Researcher: The surface this nanobody covers is a helical face and its neighbouring strand and loops on YhbY, a ribosome assembly RNA-binding protein from Syntrophobacteraceae.

The target sequence is MREARNGRSKGPWWQEGVDLSTLAWEPRPSGELTGKQRGYLKSLAHTLDPVVHIGQEGVTAAVVSEIRKQLLHHELIKVKWLGLSGEDGPKKAQARDLARTVGAHFVQLVGHMVVLYRAPDAGALEEGRAPKIPLPSAS

The starting nanobody is EVQLVESGGGQVETGGSLRLSCQASGSPFKSLTFAWFRQRPGKEREFVATISDGGDSTTYGSSVKGRFTISRDNAKSTVYLQMNSLKPEDTAVYYCYAVYNYDRSWGQGTQVTVSS

How do they meet?

Modeller: Every structure and outcome here is computed, and no experiment supports the verdicts on binding. Numbering is sequential along each chain, with no antibody scheme. The target's helix carrying K36, Y40, L44 and T47 faces the binder's CDRs and framework. CDR3 also reaches the target's L48 to V51 loop and the stretch from H74 to K78, while the target's tail, K132 to P136, lies against CDR3 and the framework. Each candidate is compared with the template, meaning the best design so far.

Researcher: What does V99F do in CDR3?

Modeller: It brings a predicted gain and becomes the template. The binder's V99 packs against the target's L44, whereas phenylalanine extends to L48 and I133 as well. The larger ring probably fills a hydrophobic space between helix and tail. The binder's Y97 and Y100 also pick up contacts with the target's P134 and T47 respectively, although its R104 loses its backbone hydrogen bonds to H74 and L76 and its packing against I133.

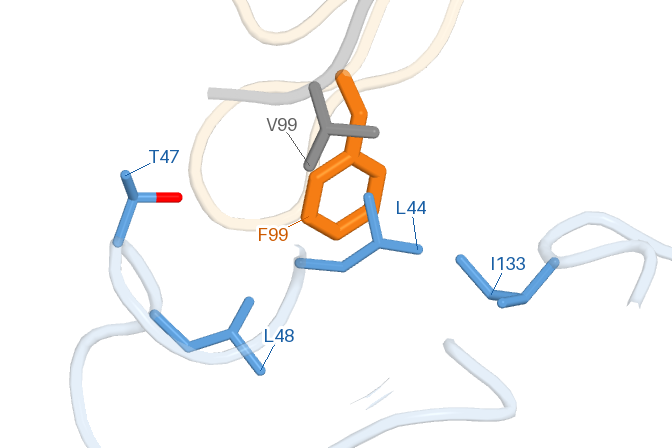
V99F beside the target's L44, T47, L48 and I133, with the old side chain gray, the new one orange and target residues blue. In every panel, a dashed line is a polar contact in that particular model; the discussion ignores those that don't recur across predictions.

Researcher: And Y102F, in the same loop?

Modeller: A large predicted loss. The binder's Y102 nestles among the target's L48, D49, V51, H74 and I77 and hydrogen-bonds to the backbone of D49 and K78. With phenylalanine, no reliable binding pose emerges. Only the hydroxyl is missing, which suggests that it anchors the ring to the target's backbone.

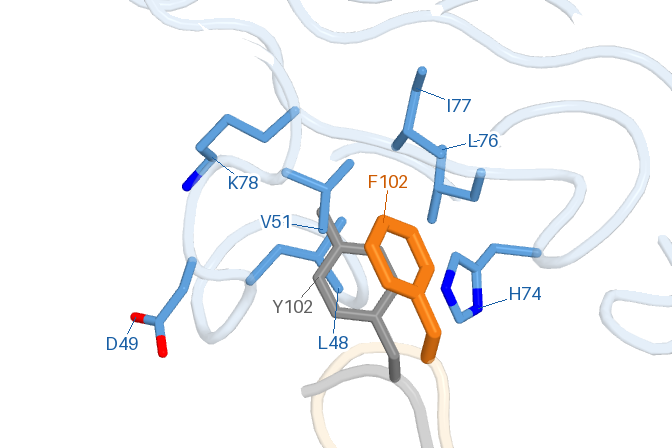
Y102F laid onto the earlier pose, near the target's D49, V51, H74 and K78.

Researcher: What about D53W + Y100F + Y102D?

Modeller: Together they give a heavy predicted loss, with no dependable pose. In the template, the binder's D53 grazes the target's H46 and T47, and Y100 rests on T47. Y102D swaps a well-packed ring for a negative charge beside the target's D49. That is a plausible cause, but the substitutions cannot be judged separately.

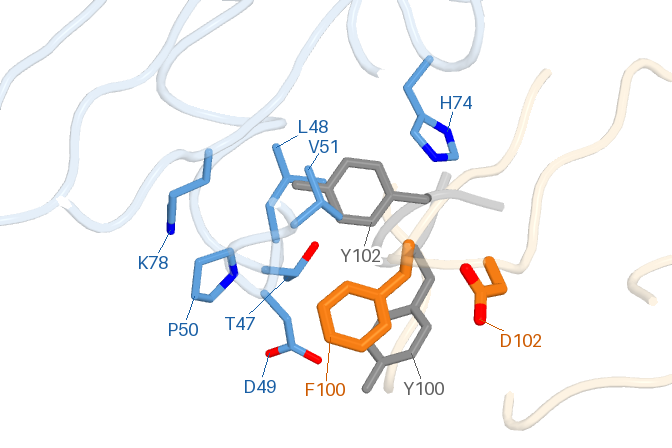
Y102D and Y100F laid onto the earlier pose, with the target's T47, L48, D49 and V51.

Researcher: How does Y102W fare?

Modeller: The predicted loss is large, and the binder's placement becomes uncertain. Tryptophan is aromatic and can donate a hydrogen bond, but it is wider and its donor sits elsewhere. It probably cannot match tyrosine's fit between the target's D49 and K78.

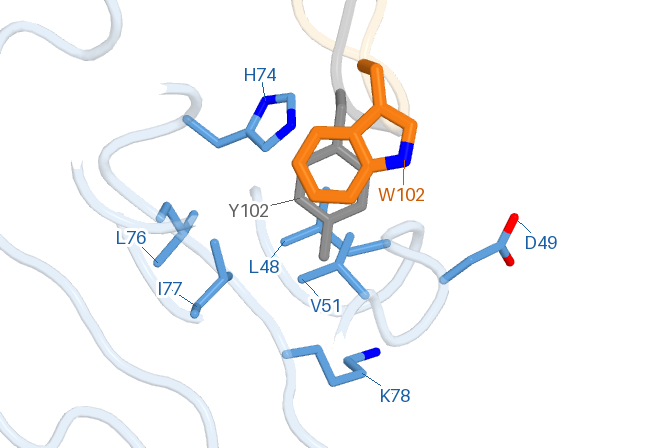
Y102W with the target's L48, D49, V51, I77 and K78.

Researcher: And Y102L?

Modeller: Leucine leads to a steep predicted loss, without a trustworthy pose. It could suit the target's L48, V51 and I77 chemically, but it is shorter than tyrosine and its side chain cannot hydrogen-bond. Hydrophobicity alone seems insufficient here.

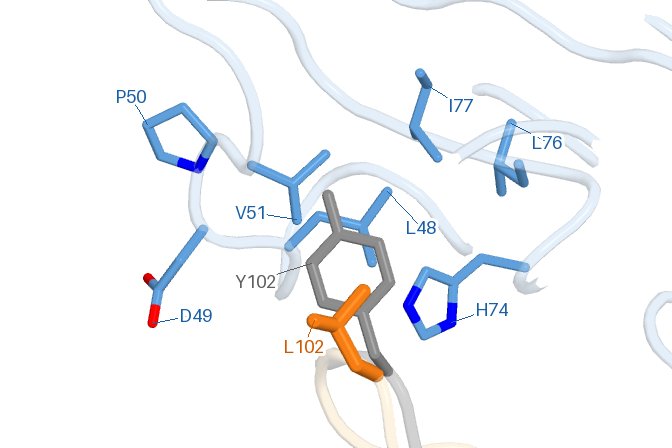
Y102L with the target's L48, V51, H74 and I77.

Researcher: What happens with T33D in CDR1?

Modeller: The result is a large predicted loss. The binder's T33 lies against the target's L44, and with aspartate the complex has no convincing arrangement. Pressing a charge against leucine probably costs hydration with nothing to compensate.

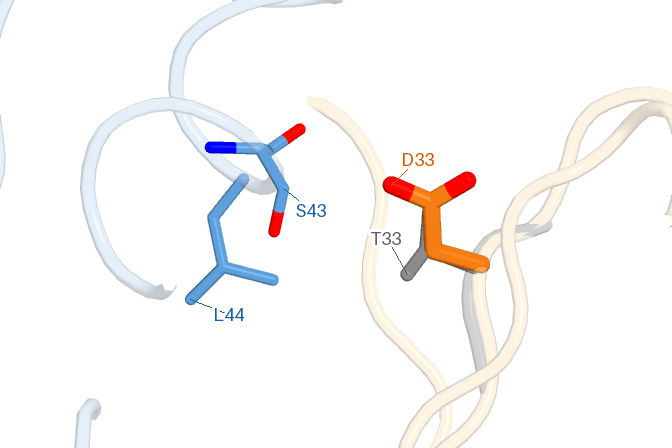
T33D laid onto the earlier pose, beside the target's S43 and L44.

Researcher: What does Y102N give?

Modeller: A major predicted loss, with the pose unresolved. Asparagine can form hydrogen bonds, but it probably falls short of the backbone groups that tyrosine reaches, and it has no ring to lay against the target's L48 and V51.

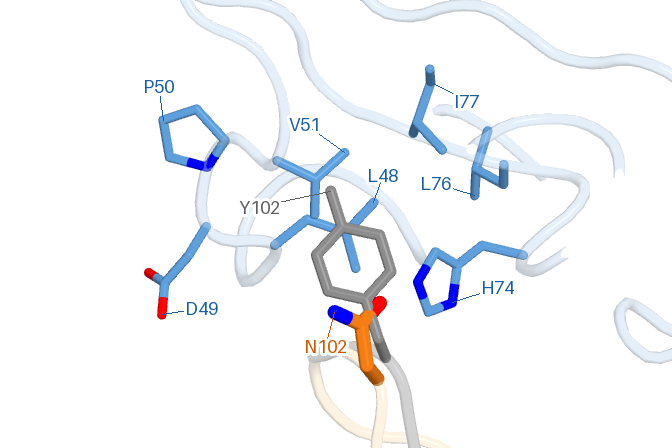
Y102N with the target's L48, D49, V51 and H74.

Researcher: How about R104H, further along CDR3?

Modeller: This candidate shows a predicted gain and is the new template, keeping F99. The binder's R104 only packs against the target's K132. Histidine retains that contact, hydrogen-bonds to the K132 backbone and reaches I133. A compact, mostly neutral ring may suit a neighbouring lysine better than another positive charge does. In exchange, the binder's Y97 gives up its hydrogen bond to the K132 backbone, and Y102 stops packing against D49.

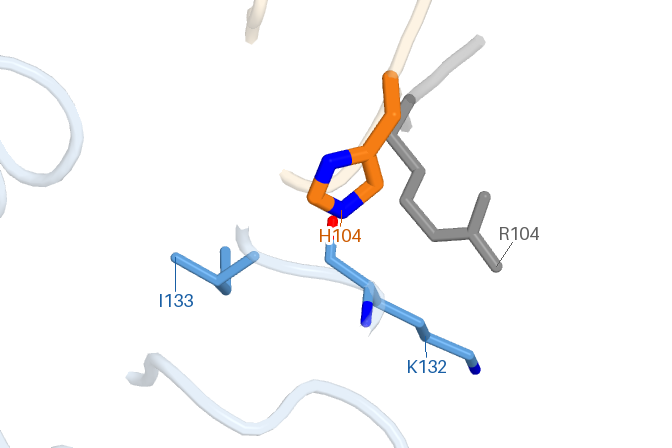
R104H beside the target's K132 and I133.

Researcher: What comes of T33M + Y102L + H104Y?

Modeller: A large predicted loss, with no credible pose. The candidate alters the binder's T33, now against the target's S43 and L44, along with Y102 in its pocket and H104 at the tail. Y102L alone loses heavily on the previous template, so this says little about the other substitutions.

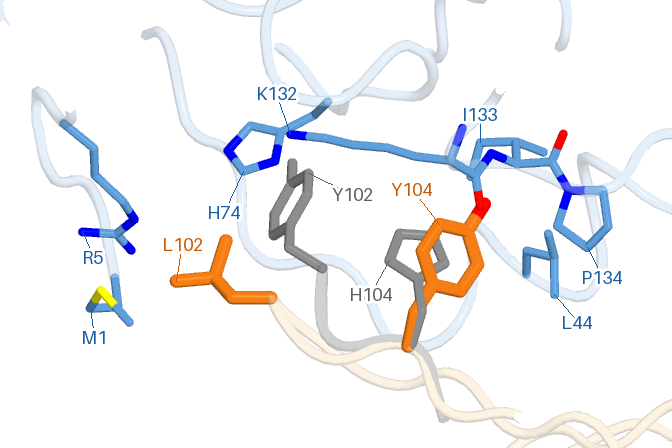
Y102L and H104Y laid onto the earlier pose, with the target's H74, K132, I133 and P134.

Researcher: And F99D?

Modeller: Aspartate causes a severe predicted loss and leaves the binding mode uncertain. The binder's F99 sits among the target's L44, L48 and I133, none of which offers a side-chain partner for a carboxylate. The likely cost is both lost packing and a buried charge.

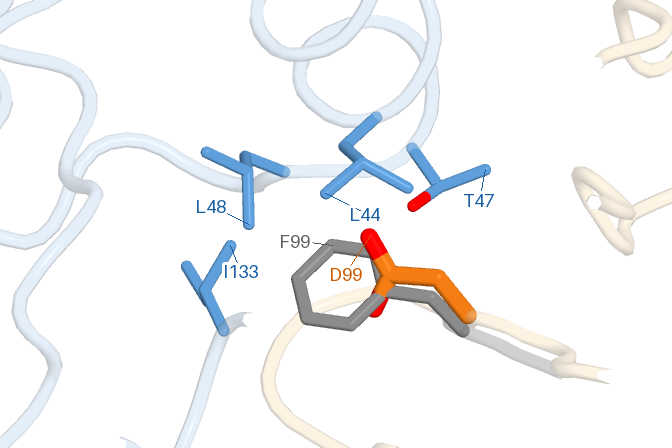
F99D with the target's L44, T47, L48 and I133.

Researcher: What does N101R do?

Modeller: It produces a large predicted loss, though a pose remains. The binder's N101 hydrogen-bonds through its own backbone to the target's T47, and also to both the backbone and side chain of D49. Arginine replaces that network with packing against T47 and a salt bridge to D49, while the binder's Y97 regains its bond to the K132 backbone. The short-range network seems to hold the loop better than a charge pair on a long, flexible side chain.

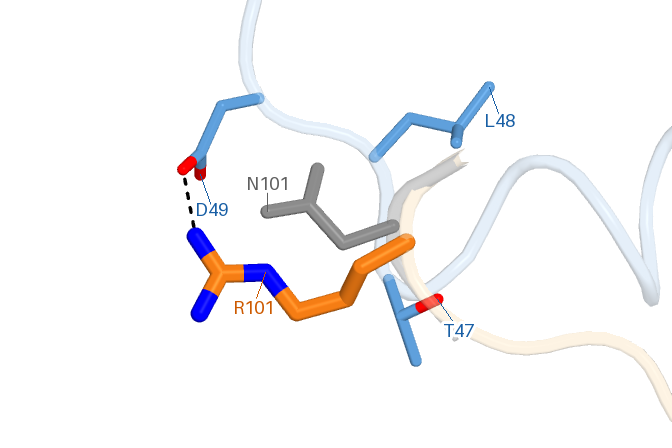
N101R beside the target's T47, L48 and D49.

Researcher: How does Y102N behave now that the template has H104?

Modeller: Again there is a large predicted loss and no reliable pose. Histidine at the tail evidently does not make up for tyrosine's packing and its bonds to the target's D49 and K78 backbone.

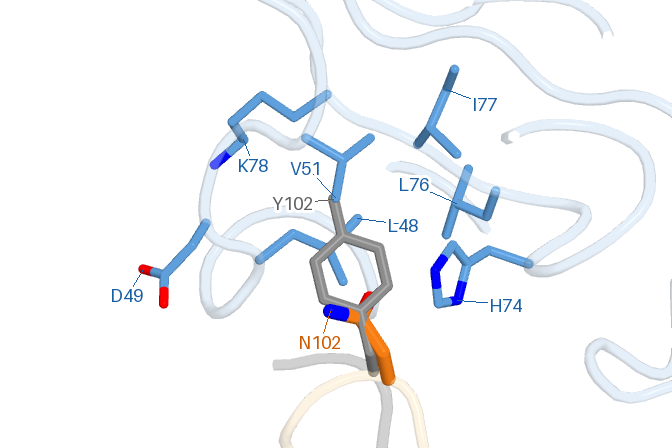
Y102N with the target's D49, V51, I77 and K78.

Researcher: What about S31A + Y97L + F99I?

Modeller: The combination suffers a heavy predicted loss and cannot be placed with confidence. The binder's S31 only brushes the target's T47, but Y97 rests on P134 and F99 spans L44, L48 and I133. Shrinking both aromatic residues may loosen the hold on helix and tail, though no single substitution can be blamed.

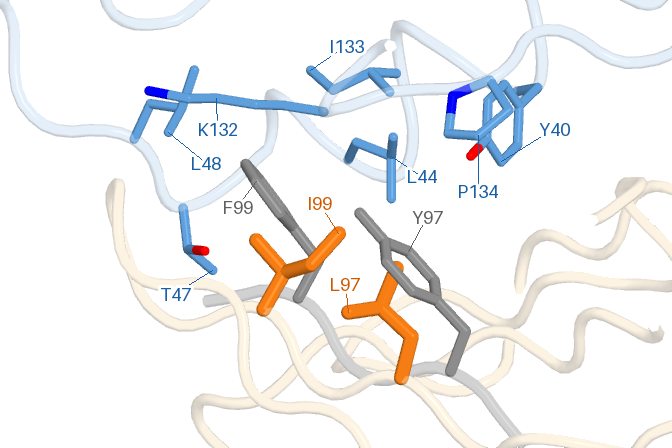
F99I and Y97L with the target's L44, L48, I133 and P134.

Researcher: And Y102S?

Modeller: Serine means a large predicted loss, with no settled pose. It keeps a hydroxyl, but without the ring that group probably cannot reach the target's backbone, and the space beside L48, V51 and I77 would be left unfilled.

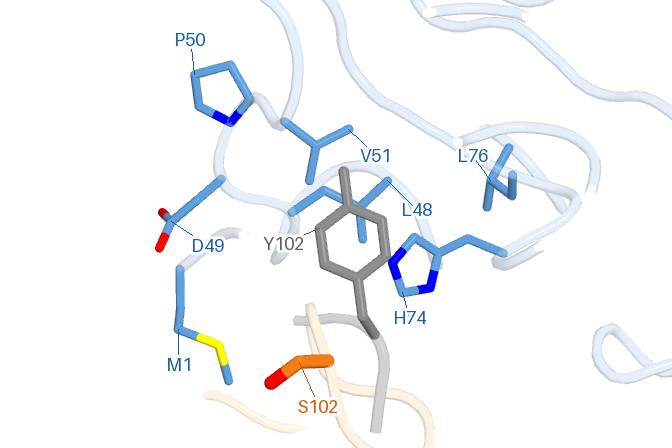
Y102S laid onto the earlier pose, near the target's L48, D49, V51 and H74.

Researcher: What happens with T33A + S52N + S57I?

Modeller: They yield a predicted gain, and all are carried into the template. The binder's A33 keeps threonine's contact with the target's L44 but drops S43. In CDR2, where neither serine has a steady contact, N52 now packs against S43 and I57 just skims it. The binder's F47 gains contact with K36, D53 gains T47, and Y97 bonds to the K132 backbone again. Meanwhile Y100 eases off T47, and H104 loses its hydrogen bond and its contact with I133. CDR2 may be sitting more snugly on the helix, but the credit belongs to the set.

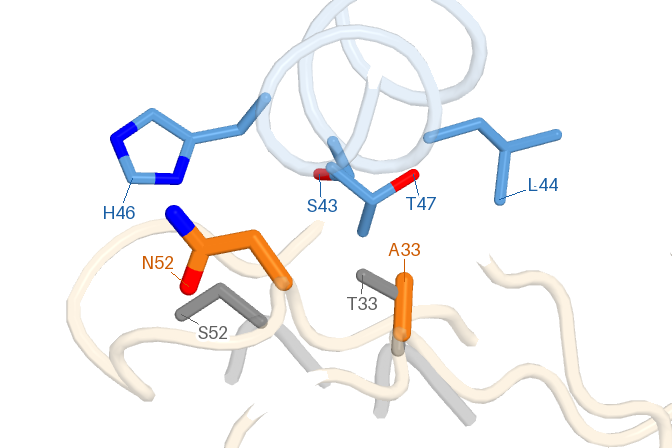
T33A and S52N with the target's S43, L44, H46 and T47.

Researcher: How does S31T + T59K + F99Y fare?

Modeller: The predicted loss is large, and no clear pose survives. The binder's S31 is marginal to the target's T47. T59 packs against the target's K36, so lysine there could be repelled. F99Y adds a hydroxyl to a ring surrounded by the target's L44, L48, L76 and I133. Either might hurt, and this candidate does not distinguish them.

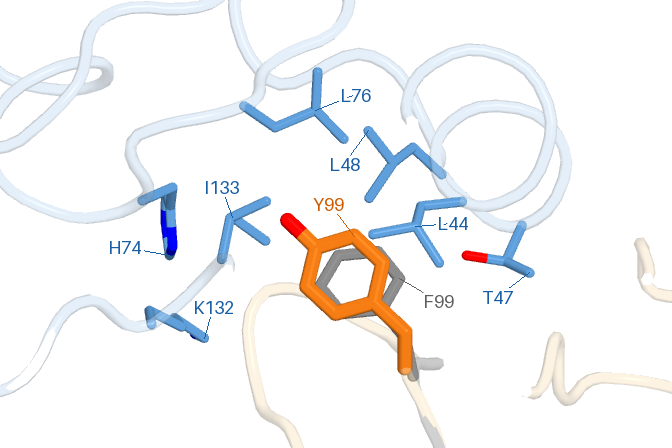
F99Y laid onto the earlier pose, among the target's L44, L48, L76 and I133.

Researcher: And Y100G?

Modeller: Glycine delivers a predicted gain and is kept. Both residues make only glancing contact with the target's T47, so the contacts do not explain it. Extra backbone freedom might help the binder's neighbouring F99 and N101 settle, but that is conjecture.

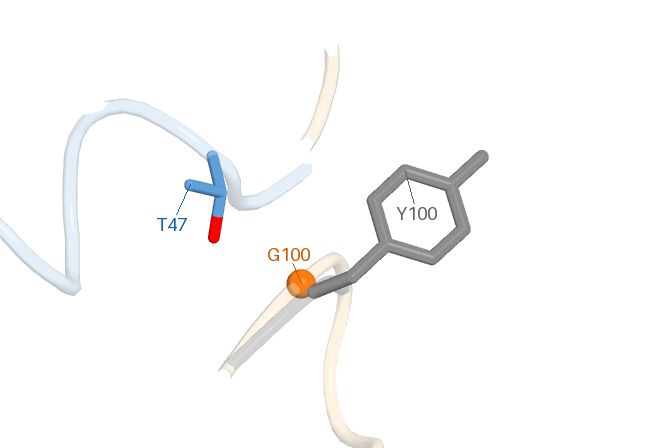
Y100G beside the target's T47.

Researcher: Which design is best overall?

Modeller: The one carrying T33A + S52N + S57I + V99F + Y100G + R104H. It shows a large predicted gain over the start and has a confidently modelled interface.

Its sequence is EVQLVESGGGQVETGGSLRLSCQASGSPFKSLAFAWFRQRPGKEREFVATINDGGDITTYGSSVKGRFTISRDNAKSTVYLQMNSLKPEDTAVYYCYAFGNYDHSWGQGTQVTVSS

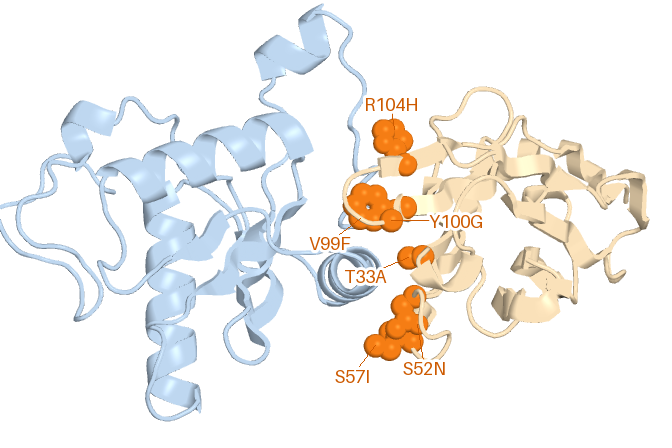
The whole final complex, with the target pale blue, the binder pale orange and side chains that differ from the start as orange spheres.

Researcher: So what does this target want from a binder?

Modeller: The predictions favor a CDR3 that combines hydrophobic packing with hydrogen bonds to the target's backbone. The binder's position 102 needs tyrosine, apparently for both its ring and its hydroxyl, since every replacement tried loses heavily. Position 99 favors phenylalanine against the target's L44, L48 and I133, and position 101 favors asparagine at D49. Histidine is preferred to arginine at 104, and glycine to tyrosine at 100.

Around that core, the binder's Y97, F37, F47 and W106 lay aromatic rings on the target's Y40 and tail prolines, although none is tested alone. A33, N52 and I57 are favored as a group along the helix, where the binder's D53 ends up hydrogen-bonded to H46 and its T50 and T59 meet Y40 and K36. The predictions argue against replacing Y102, putting aspartate at 33 or 99 beside the target's leucines, and trading N101's hydrogen bonds for an arginine salt bridge.